Tuning a minibinder against an MPN domain-containing protein

The target was an MPN domain-containing protein, or possibly one domain of it. Its binding site combined a largely hydrophobic helix face, a second helix, and nearby loops carrying basic side chains.

Target sequence: MTHSTYRPLFIADSAGGYVEATHDQILSIASVVADLQYANGPTFTDPKLVRGYLSLKLRGRPNEVFMGLFLNSQNRLIEARELFQGTINAAAVYPREIARQALQLNAAGIIIAHNHPSGVPTPSQADNRVTKDLKEVLKFIDVVLLDHFVVGRHEIVSFAESGLL

Starting binder, 68 residues: GMSAAERVIELAEEAQDIFYDGIDELAPSGLSEEEIKERARERMKDKIEELEEVYGEAIDELDERRRQ

Predicted structure:
Amino acid sequence: MTHSTYRPLFIADSAGGYVEATHDQILSIASVVADLQYANGPTFTDPKLVRGYLSLKLRGRPNEVFMGLFLNSQNRLIEARELFQGTINAAAVYPREIARQALQLNAAGIIIAHNHPSGVPTPSQADNRVTKDLKEVLKFIDVVLLDHFVVGRHEIVSFAESGLL
Amino acid sequence: GMSAAERVIELAEEAQDIFYDGIDELAPSGLSEEEIKERARERMKDKIEELEEVYGEAIDELDERRRQ
Repeated sequence: MTHSTYRPLFIADSAGGYVEATHDQILSIASVVADLQYANGPTFTDPKLVRGYLSLKLRGRPNEVFMGLFLNSQNRLIEARELFQGTINAAAVYPREIARQALQLNAAGIIIAHNHPSGVPTPSQADNRVTKDLKEVLKFIDVVLLDHFVVGRHEIVSFAESGLL
Repeated sequence: GMSAAERVIELAEEAQDIFYDGIDELAPSGLSEEEIKERARERMKDKIEELEEVYGEAIDELDERRRQ
């Protein structure tokens, strides 16, 4: 058995003391490290990097969440944003709002992603339609839809790799 | 190679893999959903410890980068 010389992480409690972070809290801290790593960071087009980032952000979320990863002309991450959250029947992706945010950020490209709470990452008919509609809207403002990822429990499916983009 | 921040991210992804593999393995056990999650969390222990060992270096690297 190896002994760690590094102490466990502690976080502040509501009473002003400290408690040992749970495993879930440590994974949430890793999500913050990912934001700090990729902001003003490397070219964000390597599928492995994007999948790792999305895994930290979307895997295991109990509700369906749509994210946009807005990229500059050098394909570096400007900002990641949660665009929509809700049930499938109530959730509508609004291309005009995504376009508004892309223009606000001066984005040259966007990667979109969402999770399936069921854990099965197979793109739905609605996912396909949203992707097609968004791609056309963004084309008019010279913003490239680079990919759409669907995050499941054990697998992340890429529209581009699947020939669906 | 790999920076300390990149190692933190990779270790967290590996911990998630262990957790969800555990969930799937224990699903037929008859245990409650909460008991299954607790046992799957226990399986992550070694990866979480590795992450904790690297975390300080990762924060130091990111702080240094921001000063530049």

The structures and binding effects described here were all computed, and none was measured. Each mutant was made from, and compared with, the current lead, initially the starting binder. Mutated positions belong to the binder, and their contact partners to the target.

The first mutant changed G to L at position 56, where glycine in the second helix only grazed Y6. Predicted binding was reduced. Leucine found no lasting partner, so the contacts did not explain the loss.

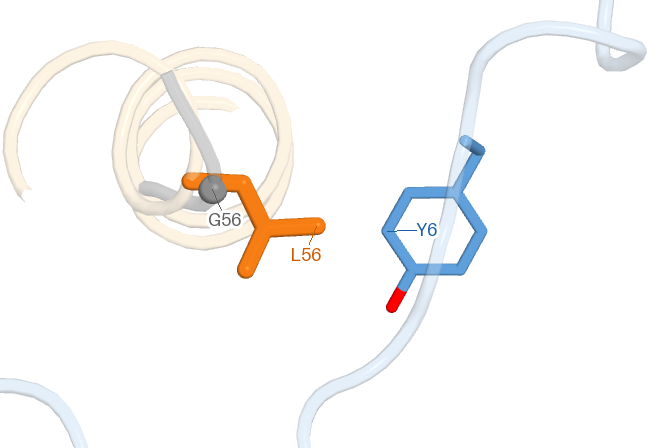
G to L at position 56 near target Y6, with the old residue gray, the new one orange and the target blue. Each close-up shows one of several predicted models, with close polar atoms joined by dashes; the description keeps to bonds found in a majority of the models.

Next came A to P at position 5, I to L at 48 and Y to W at 55. Alanine had rested against Q37, isoleucine against H23, I26 and L27, and tyrosine against L9, I29 and V33. This mutant was inferior by the score. All three kept their partners, so helix strain from proline or a poorer side-chain fit may have been responsible.

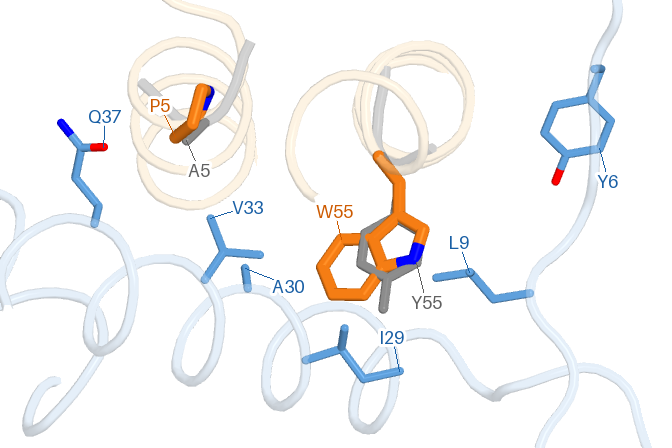
Y to W at position 55 and A to P at 5, with target L9, I29, V33 and Q37.

Another mutant combined I to T at position 9, D to N at 17 and L to N at 51. Isoleucine had nestled among A34, Q37, Y38 and L56, aspartate had formed a salt bridge with R59, and leucine had touched I26. Predicted binding was greatly reduced, and no reliable bound arrangement emerged. Giving up two hydrophobic side chains and a charge pair together was probably too costly.

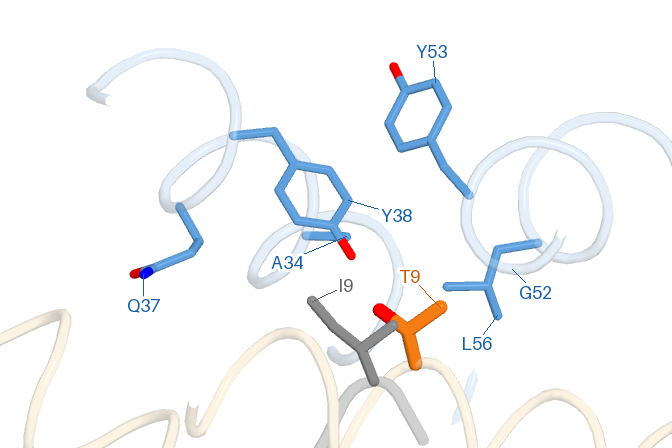
I to T at position 9, with target A34, Q37, Y38 and L56.

E to D at position 6 shortened a side chain that just brushed Q37. Predicted binding was essentially unchanged, and the mutation was not kept. Aspartate hydrogen-bonded to Q37, and binder R65 to the backbone of L36. Such bonds may gain little over bonds to water.

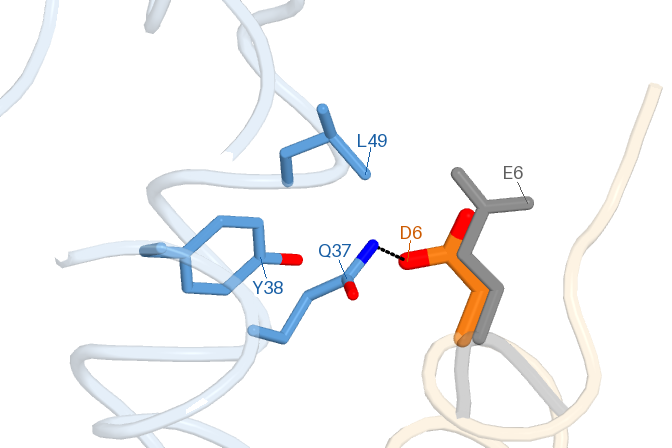
E to D at position 6, with target Q37, Y38 and L49.

Q to R at position 16 replaced a glutamine that hydrogen-bonded to S55 and leaned on R59. The score rated it inferior. Arginine bonded instead to the backbones of L56 and R59, perhaps paying a price for bringing positive charge near R59.

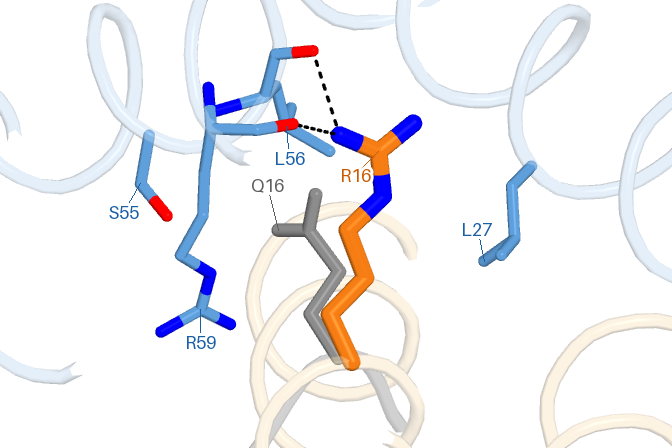
Q to R at position 16, with target S55, L56 and R59.

D to Y at position 17, I to M at 23 and R to Q at 65 came together. The original residues had, respectively, paired with R59, skimmed R153 and hydrogen-bonded to Q37. Predicted binding was sharply reduced, leaving the binder's placement uncertain. Loss of the R59 salt bridge was again a suspect, though it was not tested alone.

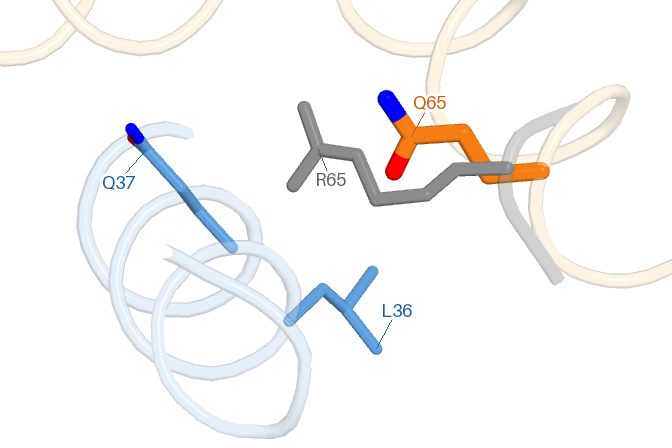
R to Q at position 65, with target L36 and Q37.

M to L at position 44 altered a residue lying across H23 and L27. The mutation reduced predicted binding. Leucine kept only H23, and the binder shifted, bringing its R41 to target E20 and its I48 to target T22. Methionine's longer, flexible chain apparently spanned this patch better.

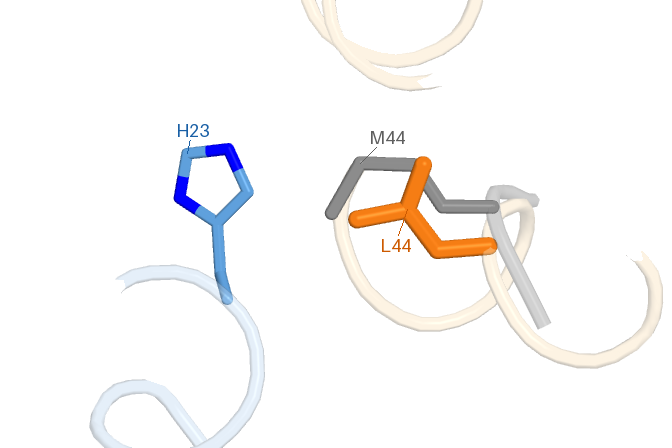
M to L at position 44 near target H23, with the old binder laid onto the new pose.

I to M at position 9 revisited the contact with A34, Q37, Y38 and L56. It was inferior by the score. Methionine touched the same residues, which suggested a cost in shape or flexibility.

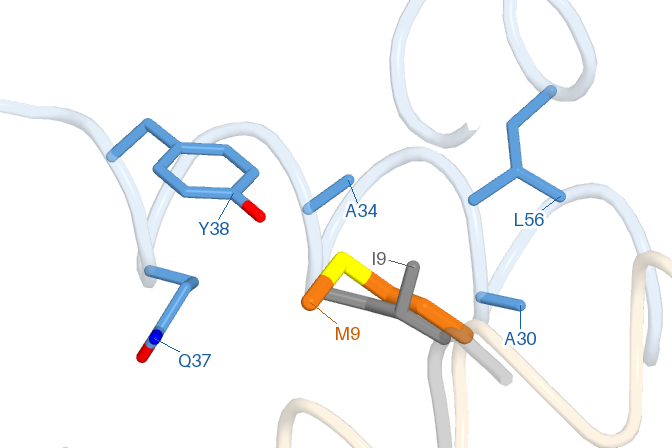
I to M at position 9, with target A34, Q37, Y38 and L56.

The next mutant carried A to G at position 5, Y to H at 20 and E to Q at 53. Alanine had contacted Q37, tyrosine R59 and R153, and glutamate S4. Predicted binding was much reduced, with no dependable model of the complex. Glycine may have loosened the helix, or histidine may have suited the arginines poorly.

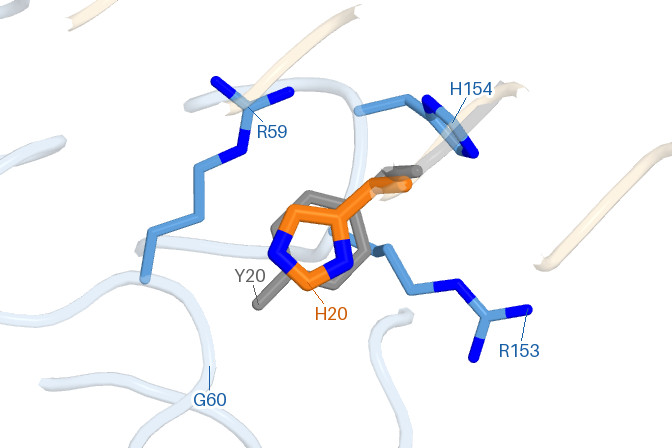
Y to H at position 20, overlaid on the earlier pose, with target R59 and R153.

Y to N at position 20, on its own, removed the ring lying against R59 and R153. This mutant was far inferior by the score and could not be placed with confidence. Arginines often stack on aromatic rings, and asparagine probably offered too little surface to substitute.

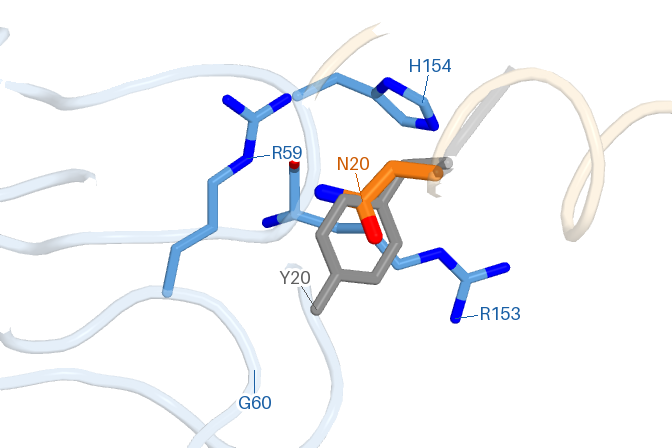
Y to N at position 20, overlaid on the earlier pose, with target R59 and R153.

I to F at position 9 put a ring where isoleucine met A34, Q37, Y38 and L56. Predicted binding was greatly reduced. No convincing pose remained, plausibly because phenylalanine was too bulky for the space.

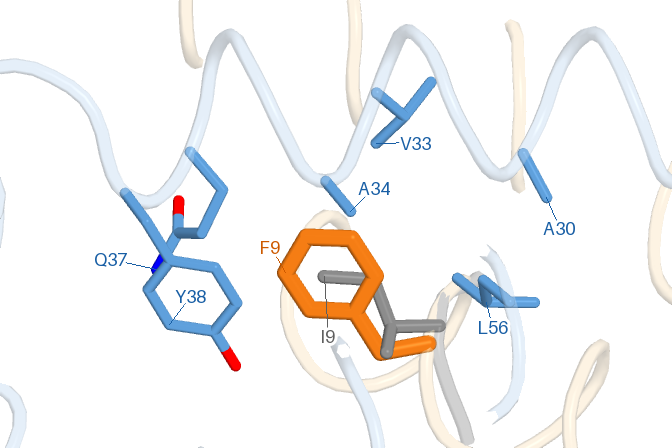
I to F at position 9, overlaid on the earlier pose, with target A34, Y38 and L56.

Then came S to Y at position 3, Y to Q at 20 and Y to V at 55. The loop serine had hardly reached Q37, while the first tyrosine met R59 and R153 and the second L9, I29 and V33. The score was far inferior and the binding mode unresolved. Losing the ring at position 20 could have sufficed, judging by the asparagine mutant.

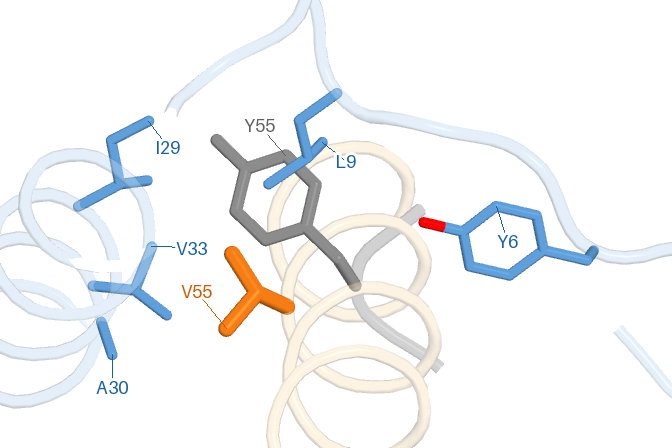
Y to V at position 55, with target L9, I29 and V33.

Another combination was E to L at position 10, Q to L at 16 and G to A at 22. Glutamate had grazed K48, glutamine had engaged S55 and R59, and glycine had no regular partner. Predicted binding was greatly improved, and this became the current lead.

Binder L10 settled against K48 and L49, and binder L16 against L27 and R59. Elsewhere on the binder, E6 reached L49, A12 reached L56 and R65 bonded to the L36 backbone, while I9 let go of Q37 and Y38. Broader hydrophobic packing likely helped, and alanine may have steadied the helix, but no single mutation could be credited.

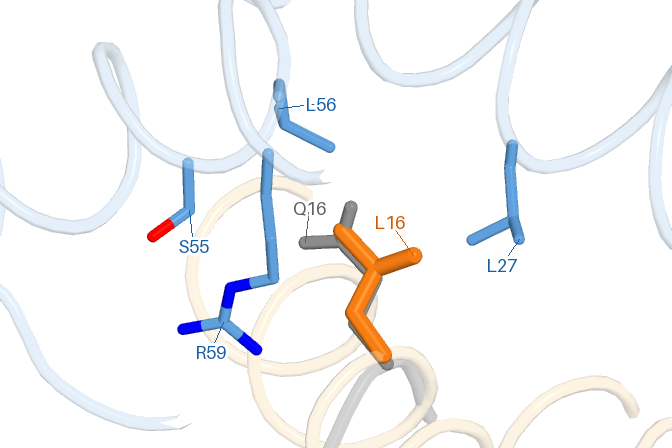
Q to L at position 16, with target L27, S55, L56 and R59.

On that background, Y to I at position 55 replaced the ring contacting L9, I29 and V33. The mutant was superior by the score and took over as the current lead. Isoleucine kept L9 and I29 and traded V33 for A30, which binder L51 now touched too. The smaller side chain seemingly let the helices fit more closely.

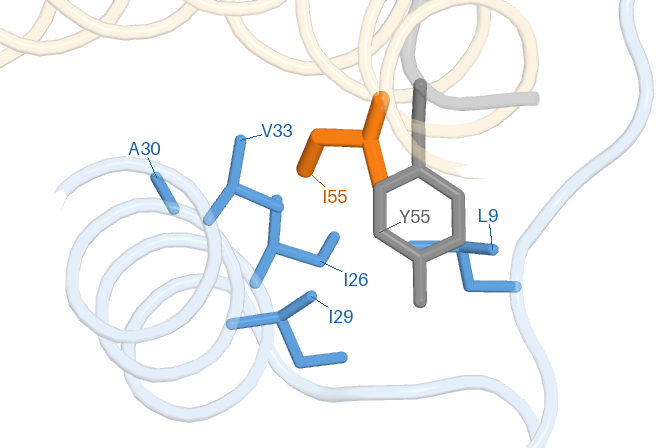
Y to I at position 55, with target L9, I29, A30 and V33.

L to D at position 51 changed the residue covering I26 and A30. Predicted binding was severely reduced, and the complex could not be modelled reliably. Burying a carboxylate against nonpolar side chains was the likely problem.

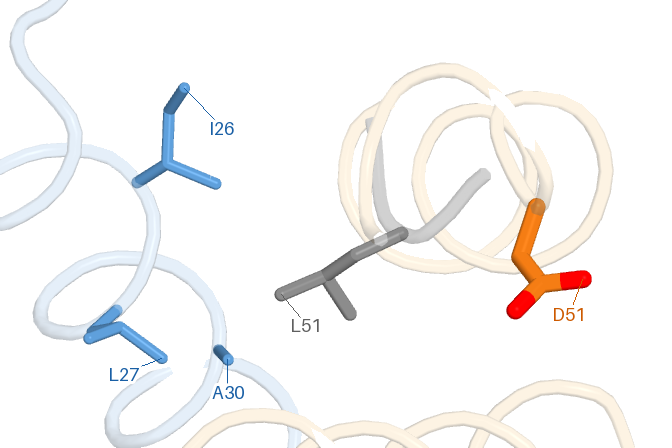
L to D at position 51, overlaid on the earlier pose, with target I26, L27 and A30.

A to F at position 58 enlarged a residue in marginal contact with V33. By the score, it was far inferior. The ring lay on V33 and L36, and binder D60 gained a salt bridge with R7. However, binder L62 lost L36, and binder R65 lost its bonds to the L36 and Q37 backbones. The added bulk may have pried away the end of the helix.

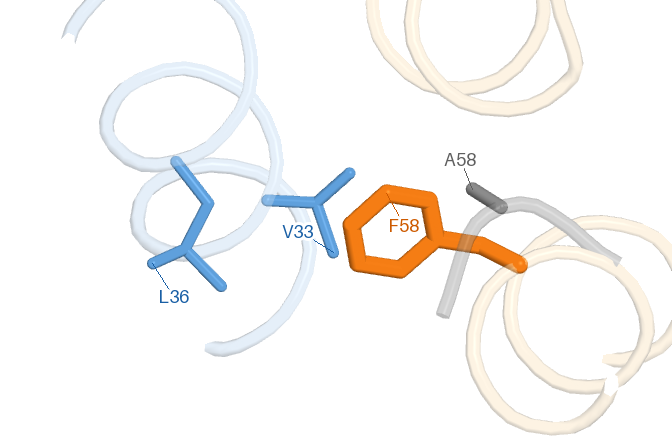
A to F at position 58, with target V33 and L36.

I to L at position 9 reshaped a side chain that by now touched A34, G52 and L56. Predicted binding was reduced. Leucine kept A34 and G52 and added Y38 and L49, but lost L56. Together with the methionine and phenylalanine results, this pointed to a preference for isoleucine's particular shape.

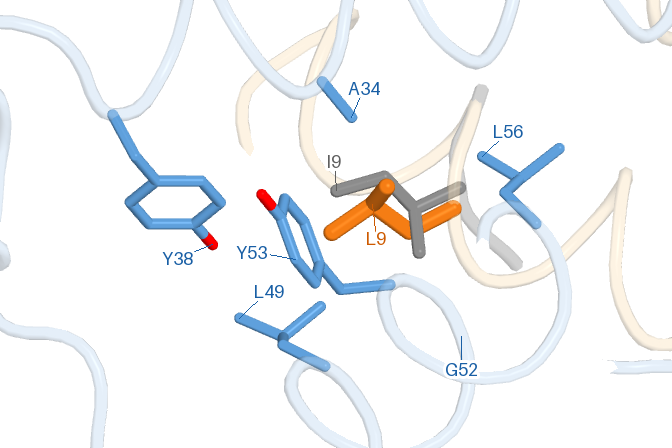
I to L at position 9, with target A34, Y38, L49, G52 and L56.

E to N at position 13 replaced a glutamate resting on S55. The result was inferior by the score. Asparagine hydrogen-bonded to G52, S55 and R59, but binder E6 and L10 lost L49, and binder I55 lost A30. The new bonds apparently did not repay the lost packing.

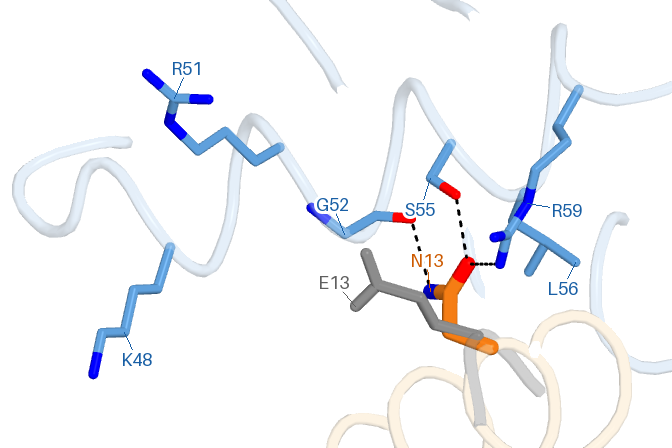
E to N at position 13, with target G52, S55 and R59.

The best design overall carried E to L at position 10, Q to L at 16, G to A at 22 and Y to I at 55. Its predicted binding was greatly improved over the start, with a confidently modelled interface.

Final sequence: GMSAAERVILLAEEALDIFYDAIDELAPSGLSEEEIKERARERMKDKIEELEEVIGEAIDELDERRRQ

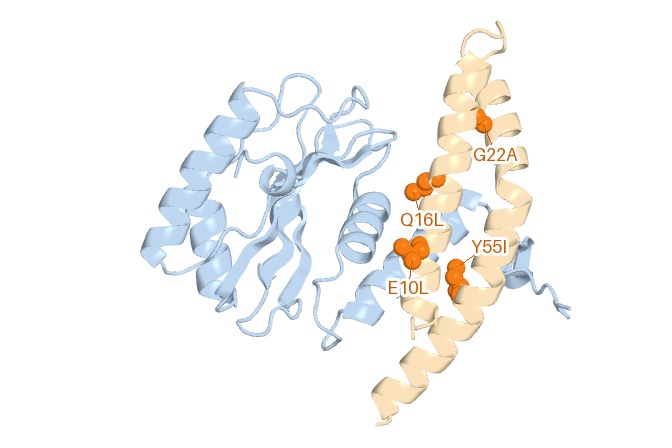
The final complex, with the target pale blue, the binder pale orange and the mutated side chains as orange spheres.

For this target, the predictions favored a closely fitted hydrophobic core. On the binder's first helix, that meant isoleucine at 9 and, as a set, leucines at 10 and 16 with alanine at 22. On its second helix, M44, I48, L51 and I55 covered the target face from H23 to A30, while a small residue at 58 left binder L62 and R65 within reach of target L36 and Q37. At the basic edge, the favored designs kept tyrosine at 20 against R59 and R153, flanked by binder D17 and D24 as salt-bridge partners.

The predictions disfavored bulky rings at 9 or 58, arginine at 16, a negative charge at 51, a shorter side chain at 44, loss of the tyrosine at 20, and extra hydrogen bonds gained at the expense of packing.